# Designing a nanobody against fatty acid binding protein 1-B.1

The target is fatty acid binding protein 1-B.1 from Danio: MPFSGKFELEKYEGWEEFMTAIGHQELLKKANDGKTQFEIQENGNDYCLTTRSGGKVLNNSFTIGQDTEIQMLSGDKVKTVVHKDGQKLKAALGNITLTWELLDENTLLITLSTADNVAYKRFSKRVA

The starting nanobody, numbered sequentially along its chain: QVQLVETGGGLVQPGGSLRLSCTASGFTSSYNTMTWYRQAPGKQRELVAVIYIREGDTNYTDSVRGRFTISRDNTKNMVYLQMNSLKPEDTAVYYCNVFLNPSWGQGTQVTVSS

A model of the two together, with the target as the first chain:
């Protein structure tokens, strides 16, 4: 199953629990409740990820296994390395794990999780 | 790697003022979000105020809105919390942090007592 495509956020789980577990309570920042589009361009080990949310556009490019910076919608940038294992991409953001996983041909799951397995999960459907 | 140092706490009477400082060092990543939290004995750490550094946007928890002001030194990596009209319920250890960083500094104690 290719990662390349366009996806729209369908639902999310665990935002408040995740933010509480890392000490960043939801009060100051709500989960994205607007239309969010996510585009992936995969060419070999090279990835270009585009997130469109709330009028903002976020672009991240990386090569599997090579040092990179991932910029968050908040404007924060984190140095990491993205690894690929089958239908899953994985990166460490300090003690937080970020994964992108194709659950099936049409479902993209993006997860942030703590070492104690508290997870914020975002389920997106392929639209192109 | 990230070292967060909070200063400026102390003992103050109700209605008084304090200015807290947050110094961040050792960063290997660029950050845009800096937040003040507080924790009273026996309670969970709670958000107090946030600043989005490049945009200058700020927000506050309801219990401090209008009394506390978060601000940034233009020389980066330094953030302040100006606390006015302090109340006994503001008594806590105050911490600063950057977005998604699970590591914490030692904090600075603020005590408001009559």
């Amino acid at each position: 199953m290719p990662f390349s495509g366009k996806f729209e956020l369908e639902k999310y789980e665990g935002w408040e629990e995740f933010m509480t577990a890392i000490g960043h309570q939801e009060l100051l920042k709500k989960a994205n409740d607007g239309k969010t589009q996510f585009e992936i361009q995969e060419n070999g080990n090279d990835y270009c990820l585009t997130t469109r949310s709330g009028g903002k556009v976020l672009n991240n490019s990386f090569t599997i296994g090579q040092d990179t910076e991932i910029q968050m919608l908040s404007g924060d940038k984190v140095k990491t390395v993205v690894h690929k294992d089958g239908q899953k991409l994985k990166a460490a953001l300090g003690n937080i794990t970020l994964t992108w996983e194709l659950l099936d041909e049409n479902t993209l799951l993006i997860t942030l999780s703590t070492a104690d397995n508290v997870a914020y999960k975002r389920f997106s459907k392929r639209v192109a | 790697q990230v070292q967060l140092v909070e200063t400026g706490g102390g003992l103050v009477q109700p209605g008084g003022s304090l200015r807290l400082s947050c110094t961040a060092s050792g960063f290997t990543s660029s950050y845009n979000t800096m937040t003040w939290y507080r924790q009273a004995p026996g309670k969970q750490r709670e958000l107090v105020a946030v600043i989005y550094i490049r945009e200058g946007d700020t927000n506050y928890t309801d219990s401090v809105r209008g009394r506390f002001t978060i601000s940034r030194d233009n020389t980066k990596n330094m953030v302040y919390l100006q606390m006015n009209s302090l109340k006994p319920e503001d008594t806590a250890v105050y911490y600063c942090n950057v977005f998604l960083n699970p590591s914490w500094g030692q904090g600075t104690q603020v005590t408001v007592s009559s």

All structures and effects described here come from computation, and none was measured experimentally.

## The CDR1 and CDR3 loops

What does p.Thr28Tyr + p.Pro102Ile do? In the binder, CDR1's Thr28 has no steady contact, while CDR3's Pro102 rests on the target's Asn95. The pair is predicted to bind more tightly and becomes the incumbent, the best design so far. Tyr28 meets the target's Met72, Asp76 and Val78, Ile102 adds Ile22 and Ile96, and CDR1 gains backbone hydrogen bonds to Lys77 and Lys79. Extra nonpolar burial may outweigh the hydrogen bonds lost at Gly23 and His24, though neither substitution can be credited alone.

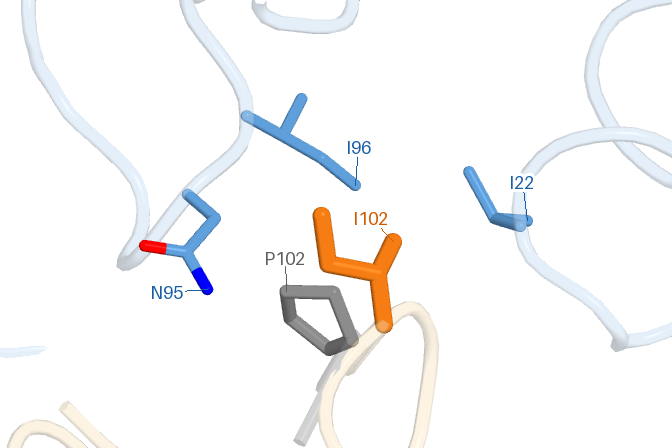
p.Pro102Ile near target Ile22, Asn95 and Ile96, with the old side chain gray, the new one orange and target residues blue. In every panel, a dashed line is a polar contact in that particular model; the text goes by what most predictions agree on, which may be fewer bonds.

How does p.Ser30Tyr + p.Tyr31Phe fare? Ser30 pairs backbone to backbone with the target's Lys77, and Tyr31 only grazes Asp76. Computed binding goes up, and both substitutions are kept. Tyr30 retains the backbone bond and lies against Lys77, while Phe31 remains peripheral. A ring covering lysine's hydrocarbon stem could help, but the two changes are not separated.

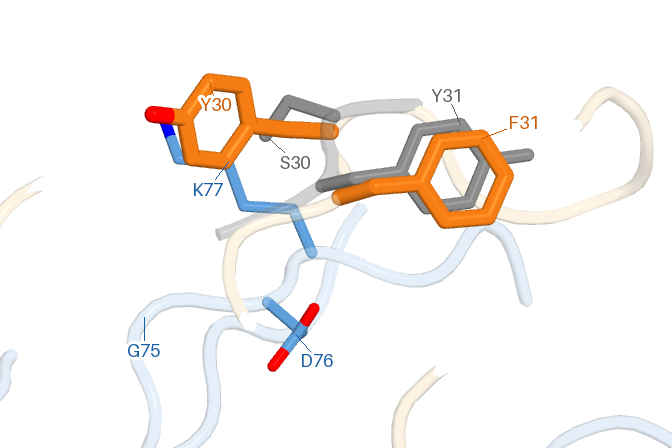
p.Ser30Tyr + p.Tyr31Phe beside target Gly75, Asp76 and Lys77.

What follows from p.Ser29Gly + p.Leu100Tyr? Ser29 hydrogen-bonds to the target's Glu69 and Lys77 backbone and touches Lys79; Leu100 sits loosely among nonpolar target residues, including Phe18, Met72 and Ile96. This variant is expected to be a weaker binder and is dropped. Tyr100 contacts Met72, Asp76 and Ile96, but Gly29 keeps only the backbone pairing with Lys77. Losing serine's hydroxyl and loosening the loop may cost more than the ring supplies.

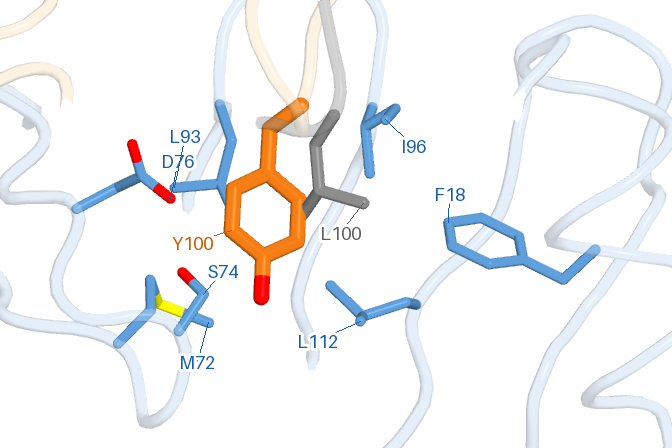
p.Leu100Tyr among target Phe18, Met72, Ser74, Asp76, Leu93, Ile96 and Leu112.

What about p.Tyr28Ile + p.Tyr30Asn? Tyr28 lies on the target's Asp76 and Val78, and Tyr30 on Lys77. Computed binding falls sharply, so the incumbent stays. No reliable bound arrangement emerges; removing both rings may leave this stretch of CDR1 poorly supported.

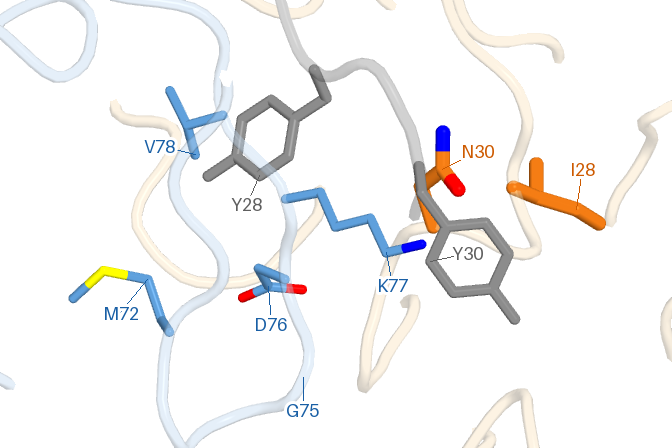
p.Tyr28Ile + p.Tyr30Asn near target Met72 and Gly75 through Val78.

## The target's Ser74–Lys79 stretch and its surroundings

How does the complex respond to p.Asn32Gln? CDR1's Asn32 hydrogen-bonds to the target's Ser74 backbone, nestles against Gly75 and Asp76, and bonds to Asp76 through its own backbone. The substitution is predicted to destabilize the complex severely and is rejected. The binder cannot be placed with confidence. Glutamine offers the same amide farther out, suggesting that reach matters here.

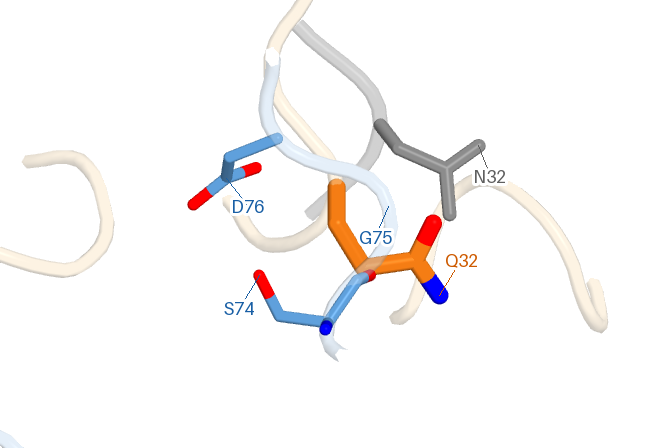
p.Asn32Gln at target Ser74, Gly75 and Asp76.

Where does p.Tyr28Ile + p.Leu100Val lead? Tyr28 covers the target's Asp76 and Val78, while Leu100 makes only glancing contacts. The pair is predicted to bind more weakly and is set aside. Ile28 merely brushes Lys77 and Val78, Val100 touches Met72, and binder Thr33 loses a hydrogen bond to Asp76. The smaller side chains probably fill the interface less well, although their separate costs are unknown.

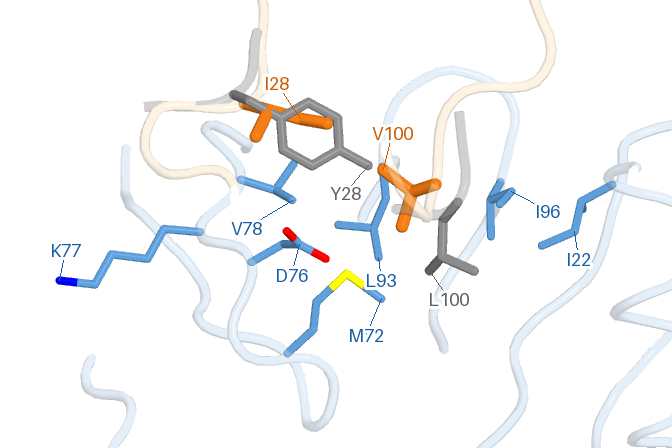
p.Tyr28Ile + p.Leu100Val with target residues including Met72, Asp76, Val78 and Ile96.

Does p.Phe27Tyr make a difference? CDR1's Phe27 sits against the target's Val78, Leu93 and Gly94 and pairs with the Lys79 backbone. Computed binding is essentially unchanged, and the incumbent keeps phenylalanine. Tyr27 makes the same contacts, so the ring seems to do the work while the hydroxyl is simply tolerated.

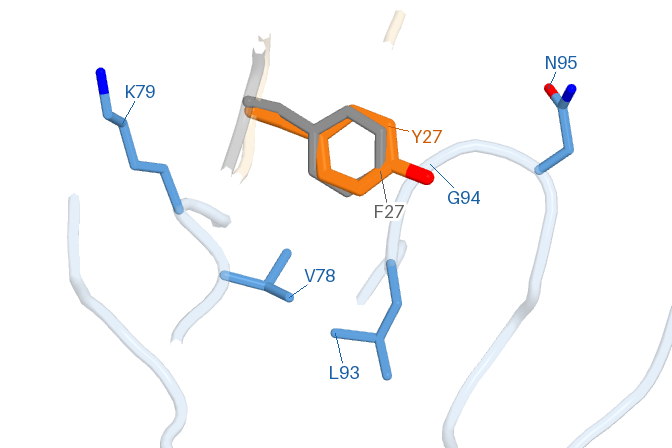
p.Phe27Tyr beside target Val78, Lys79, Leu93, Gly94 and Asn95.

What happens with p.Tyr30Gln? Tyr30 contacts the target's Lys77 through both ring and backbone. The variant is predicted to bind about as tightly, and Tyr30 stays. Gln30 preserves both kinds of contact and adds a hydrogen bond to the Gly75 backbone. Apparently a long polar side chain can stand in for the ring.

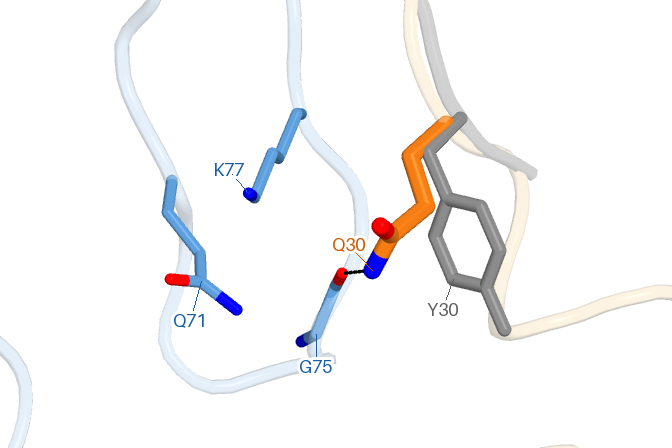
p.Tyr30Gln near target Gln71, Gly75 and Lys77.

What is the effect of p.Asn32Lys? Asn32 fits against the target's Ser74, Gly75 and Asp76. The variant is expected to be a much weaker binder and is discarded. It has no trustworthy modelled position. Although lysine might in principle pair with Asp76, its long chain probably cannot reproduce asparagine's close fit.

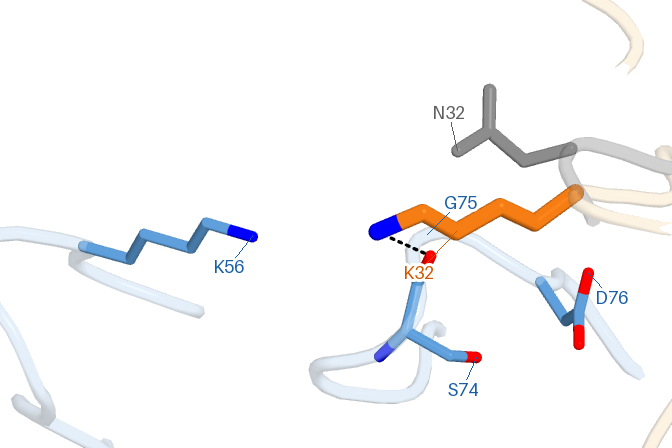
p.Asn32Lys with target Lys56, Ser74, Gly75 and Asp76.

And next door, what does p.Thr33Ile do? Thr33 hydrogen-bonds to the target's Asp76 through its side chain and backbone. The substitution is predicted to stabilize the complex, giving a new incumbent. Ile33 keeps the backbone bond and presses against Ser74, while framework Leu47 gains a backbone hydrogen bond to the target's Glu26. Nonpolar packing appears to be worth more here than threonine's hydroxyl.

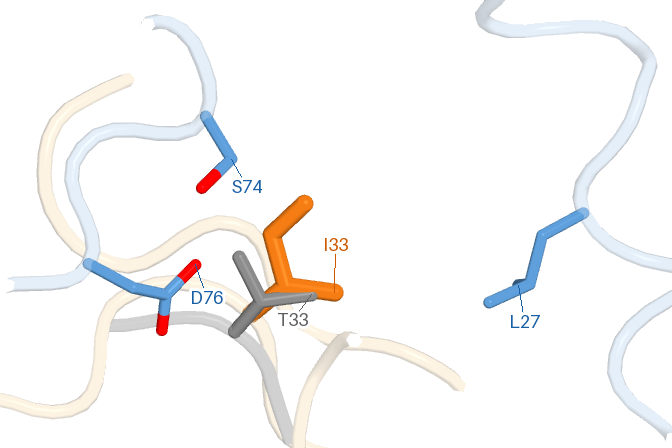
p.Thr33Ile near target Leu27, Ser74 and Asp76.

How does p.Asn32Leu + p.Tyr52Glu turn out? Asn32 grips the target's Ser74–Asp76 segment, and CDR2's Tyr52 leans on the target's Lys30. Computed binding drops steeply, and neither substitution is kept. No dependable complex is modelled. Leucine resembles asparagine in shape but lacks its hydrogen-bonding amide, which could explain the result, though the change at 52 may contribute.

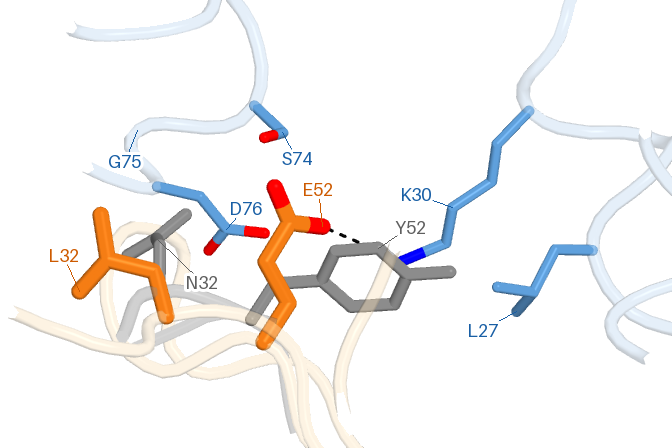
p.Asn32Leu + p.Tyr52Glu with target Leu27, Lys30 and Ser74 through Asp76.

## The nonpolar patch and the flanking loops

What does p.Leu100Tyr do by itself? In the current incumbent, Leu100 contacts the target's Phe18 and Met72. The variant is expected to be a stronger binder and takes over. Tyr100 spans Met72, Ser74, Asp76, Leu93 and Ile96 and hydrogen-bonds to Ser74, so a large ring with a polar tip seems to suit this patch. That points to p.Ser29Gly as the liability in the earlier pairing, although that round also lacked Ile33.

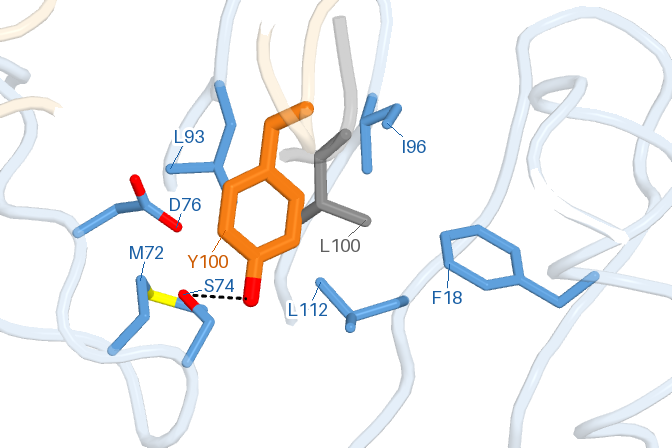
p.Leu100Tyr with target residues including Met72, Ser74, Asp76, Leu93 and Ile96.

What comes of p.Gly26Asp + p.Tyr30Ser? CDR1's Gly26 just grazes the target's Lys79, and Tyr30 lies along Lys77. The pair is predicted to bind far more weakly, leaving the incumbent in place. Asp26 finds no steady partner, Ser30 keeps only the backbone bond, and binder Leu47 loses contact with the target's Leu27. Lost cover over Lys77 may matter, as may restricting the backbone at 26; this round cannot distinguish them.

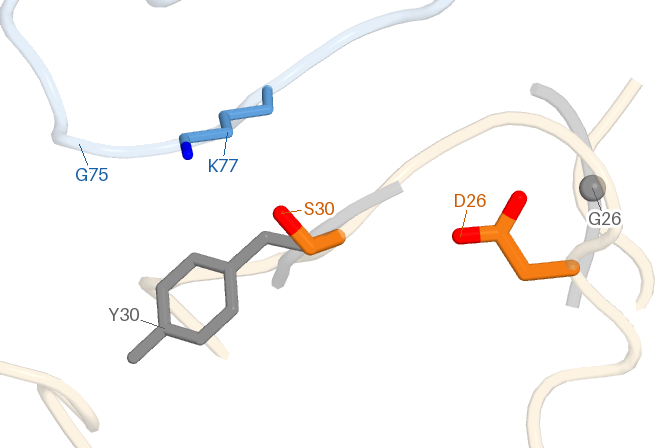
p.Gly26Asp + p.Tyr30Ser, shown with target Gly75 and Lys77.

What about p.Ile53Val? Ile53, in CDR2, has no steady contact with the target. Computed binding goes up, and the substitution is carried forward. Val53 has no steady contact either, so the contacts do not explain the gain.

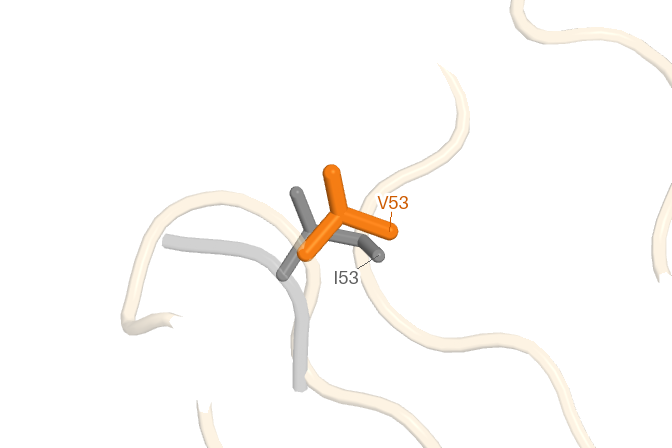
p.Ile53Val, with no target residue close enough to be drawn.

How does p.Asn32His + p.Phe99His fare? Asn32 holds the target's Ser74–Asp76 segment, while CDR3's Phe99 touches Met19 and Ser74 and bonds to His24 through its backbone. The pair is predicted to destabilize the complex greatly and is rejected. The bound geometry is too uncertain to interpret. The result fits the other replacements of Asn32, but a more polar ring at 99 could also hurt.

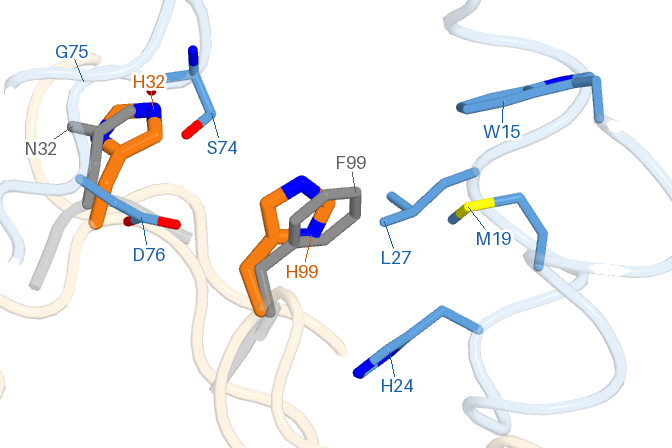
p.Asn32His + p.Phe99His with target residues including Met19, His24, Ser74 and Asp76.

Does p.Tyr30Phe change anything? Tyr30 rests on the target's Lys77 and pairs with its backbone. Computed binding stays about level, and tyrosine is retained. Phe30 keeps both interactions, suggesting that the hydroxyl contributes little.

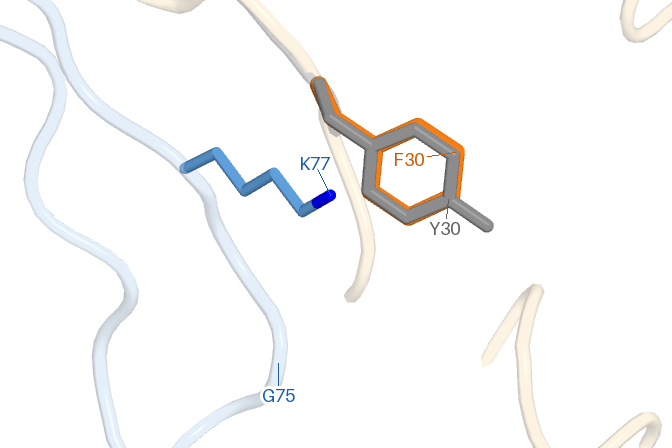
p.Tyr30Phe beside target Gly75 and Lys77.

## The whole interface

The best design carries p.Thr28Tyr + p.Ser30Tyr + p.Tyr31Phe + p.Thr33Ile + p.Ile53Val + p.Leu100Tyr + p.Pro102Ile. It is predicted to bind far more tightly than the starting nanobody, with a confidently modelled interface.

Its sequence is: QVQLVETGGGLVQPGGSLRLSCTASGFYSYFNIMTWYRQAPGKQRELVAVIYVREGDTNYTDSVRGRFTISRDNTKNMVYLQMNSLKPEDTAVYYCNVFYNISWGQGTQVTVSS

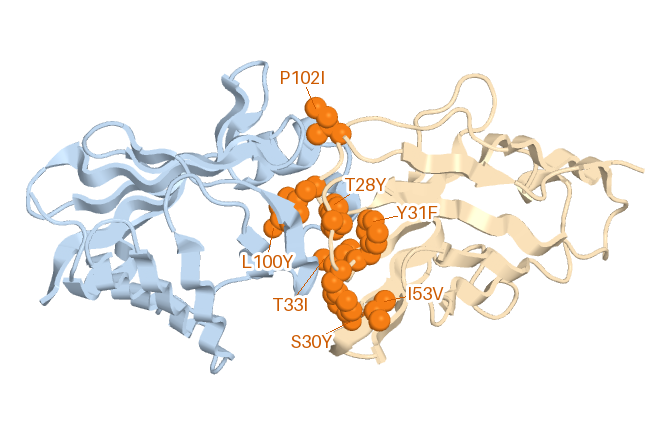
The final complex, with the target pale blue, the binder pale orange and side chains that differ from the start as orange spheres.

The predictions favor a CDR1 that pairs with the backbone of the target's Lys77 and Lys79. Along that strand, they favor Phe or Tyr at binder position 27, Tyr at 28, Ser at 29 to reach Glu69, and a side chain at 30 long enough to cover Lys77, whether Tyr, Phe or Gln. Against the target's Ser74–Asp76 segment, they favor Asn at 32 and nonpolar Ile at 33.

In CDR3, Tyr100 is favored for filling the patch around the target's Met72, Leu93 and Ile96 while bonding to Ser74. Binder Phe99 and Ile102 meet the target's helical Met19 and Ile22, and framework Tyr37 and Leu47 engage His24, Glu26 and Leu27, though none of these binder positions is tested alone.

Above all, the predictions argue against replacing Asn32, since every variant that does so loses a reliable bound arrangement. They also caution against shrinking Tyr28, removing Ser29's side chain, shortening position 30 or putting Asp at 26, although that evidence comes only from paired substitutions.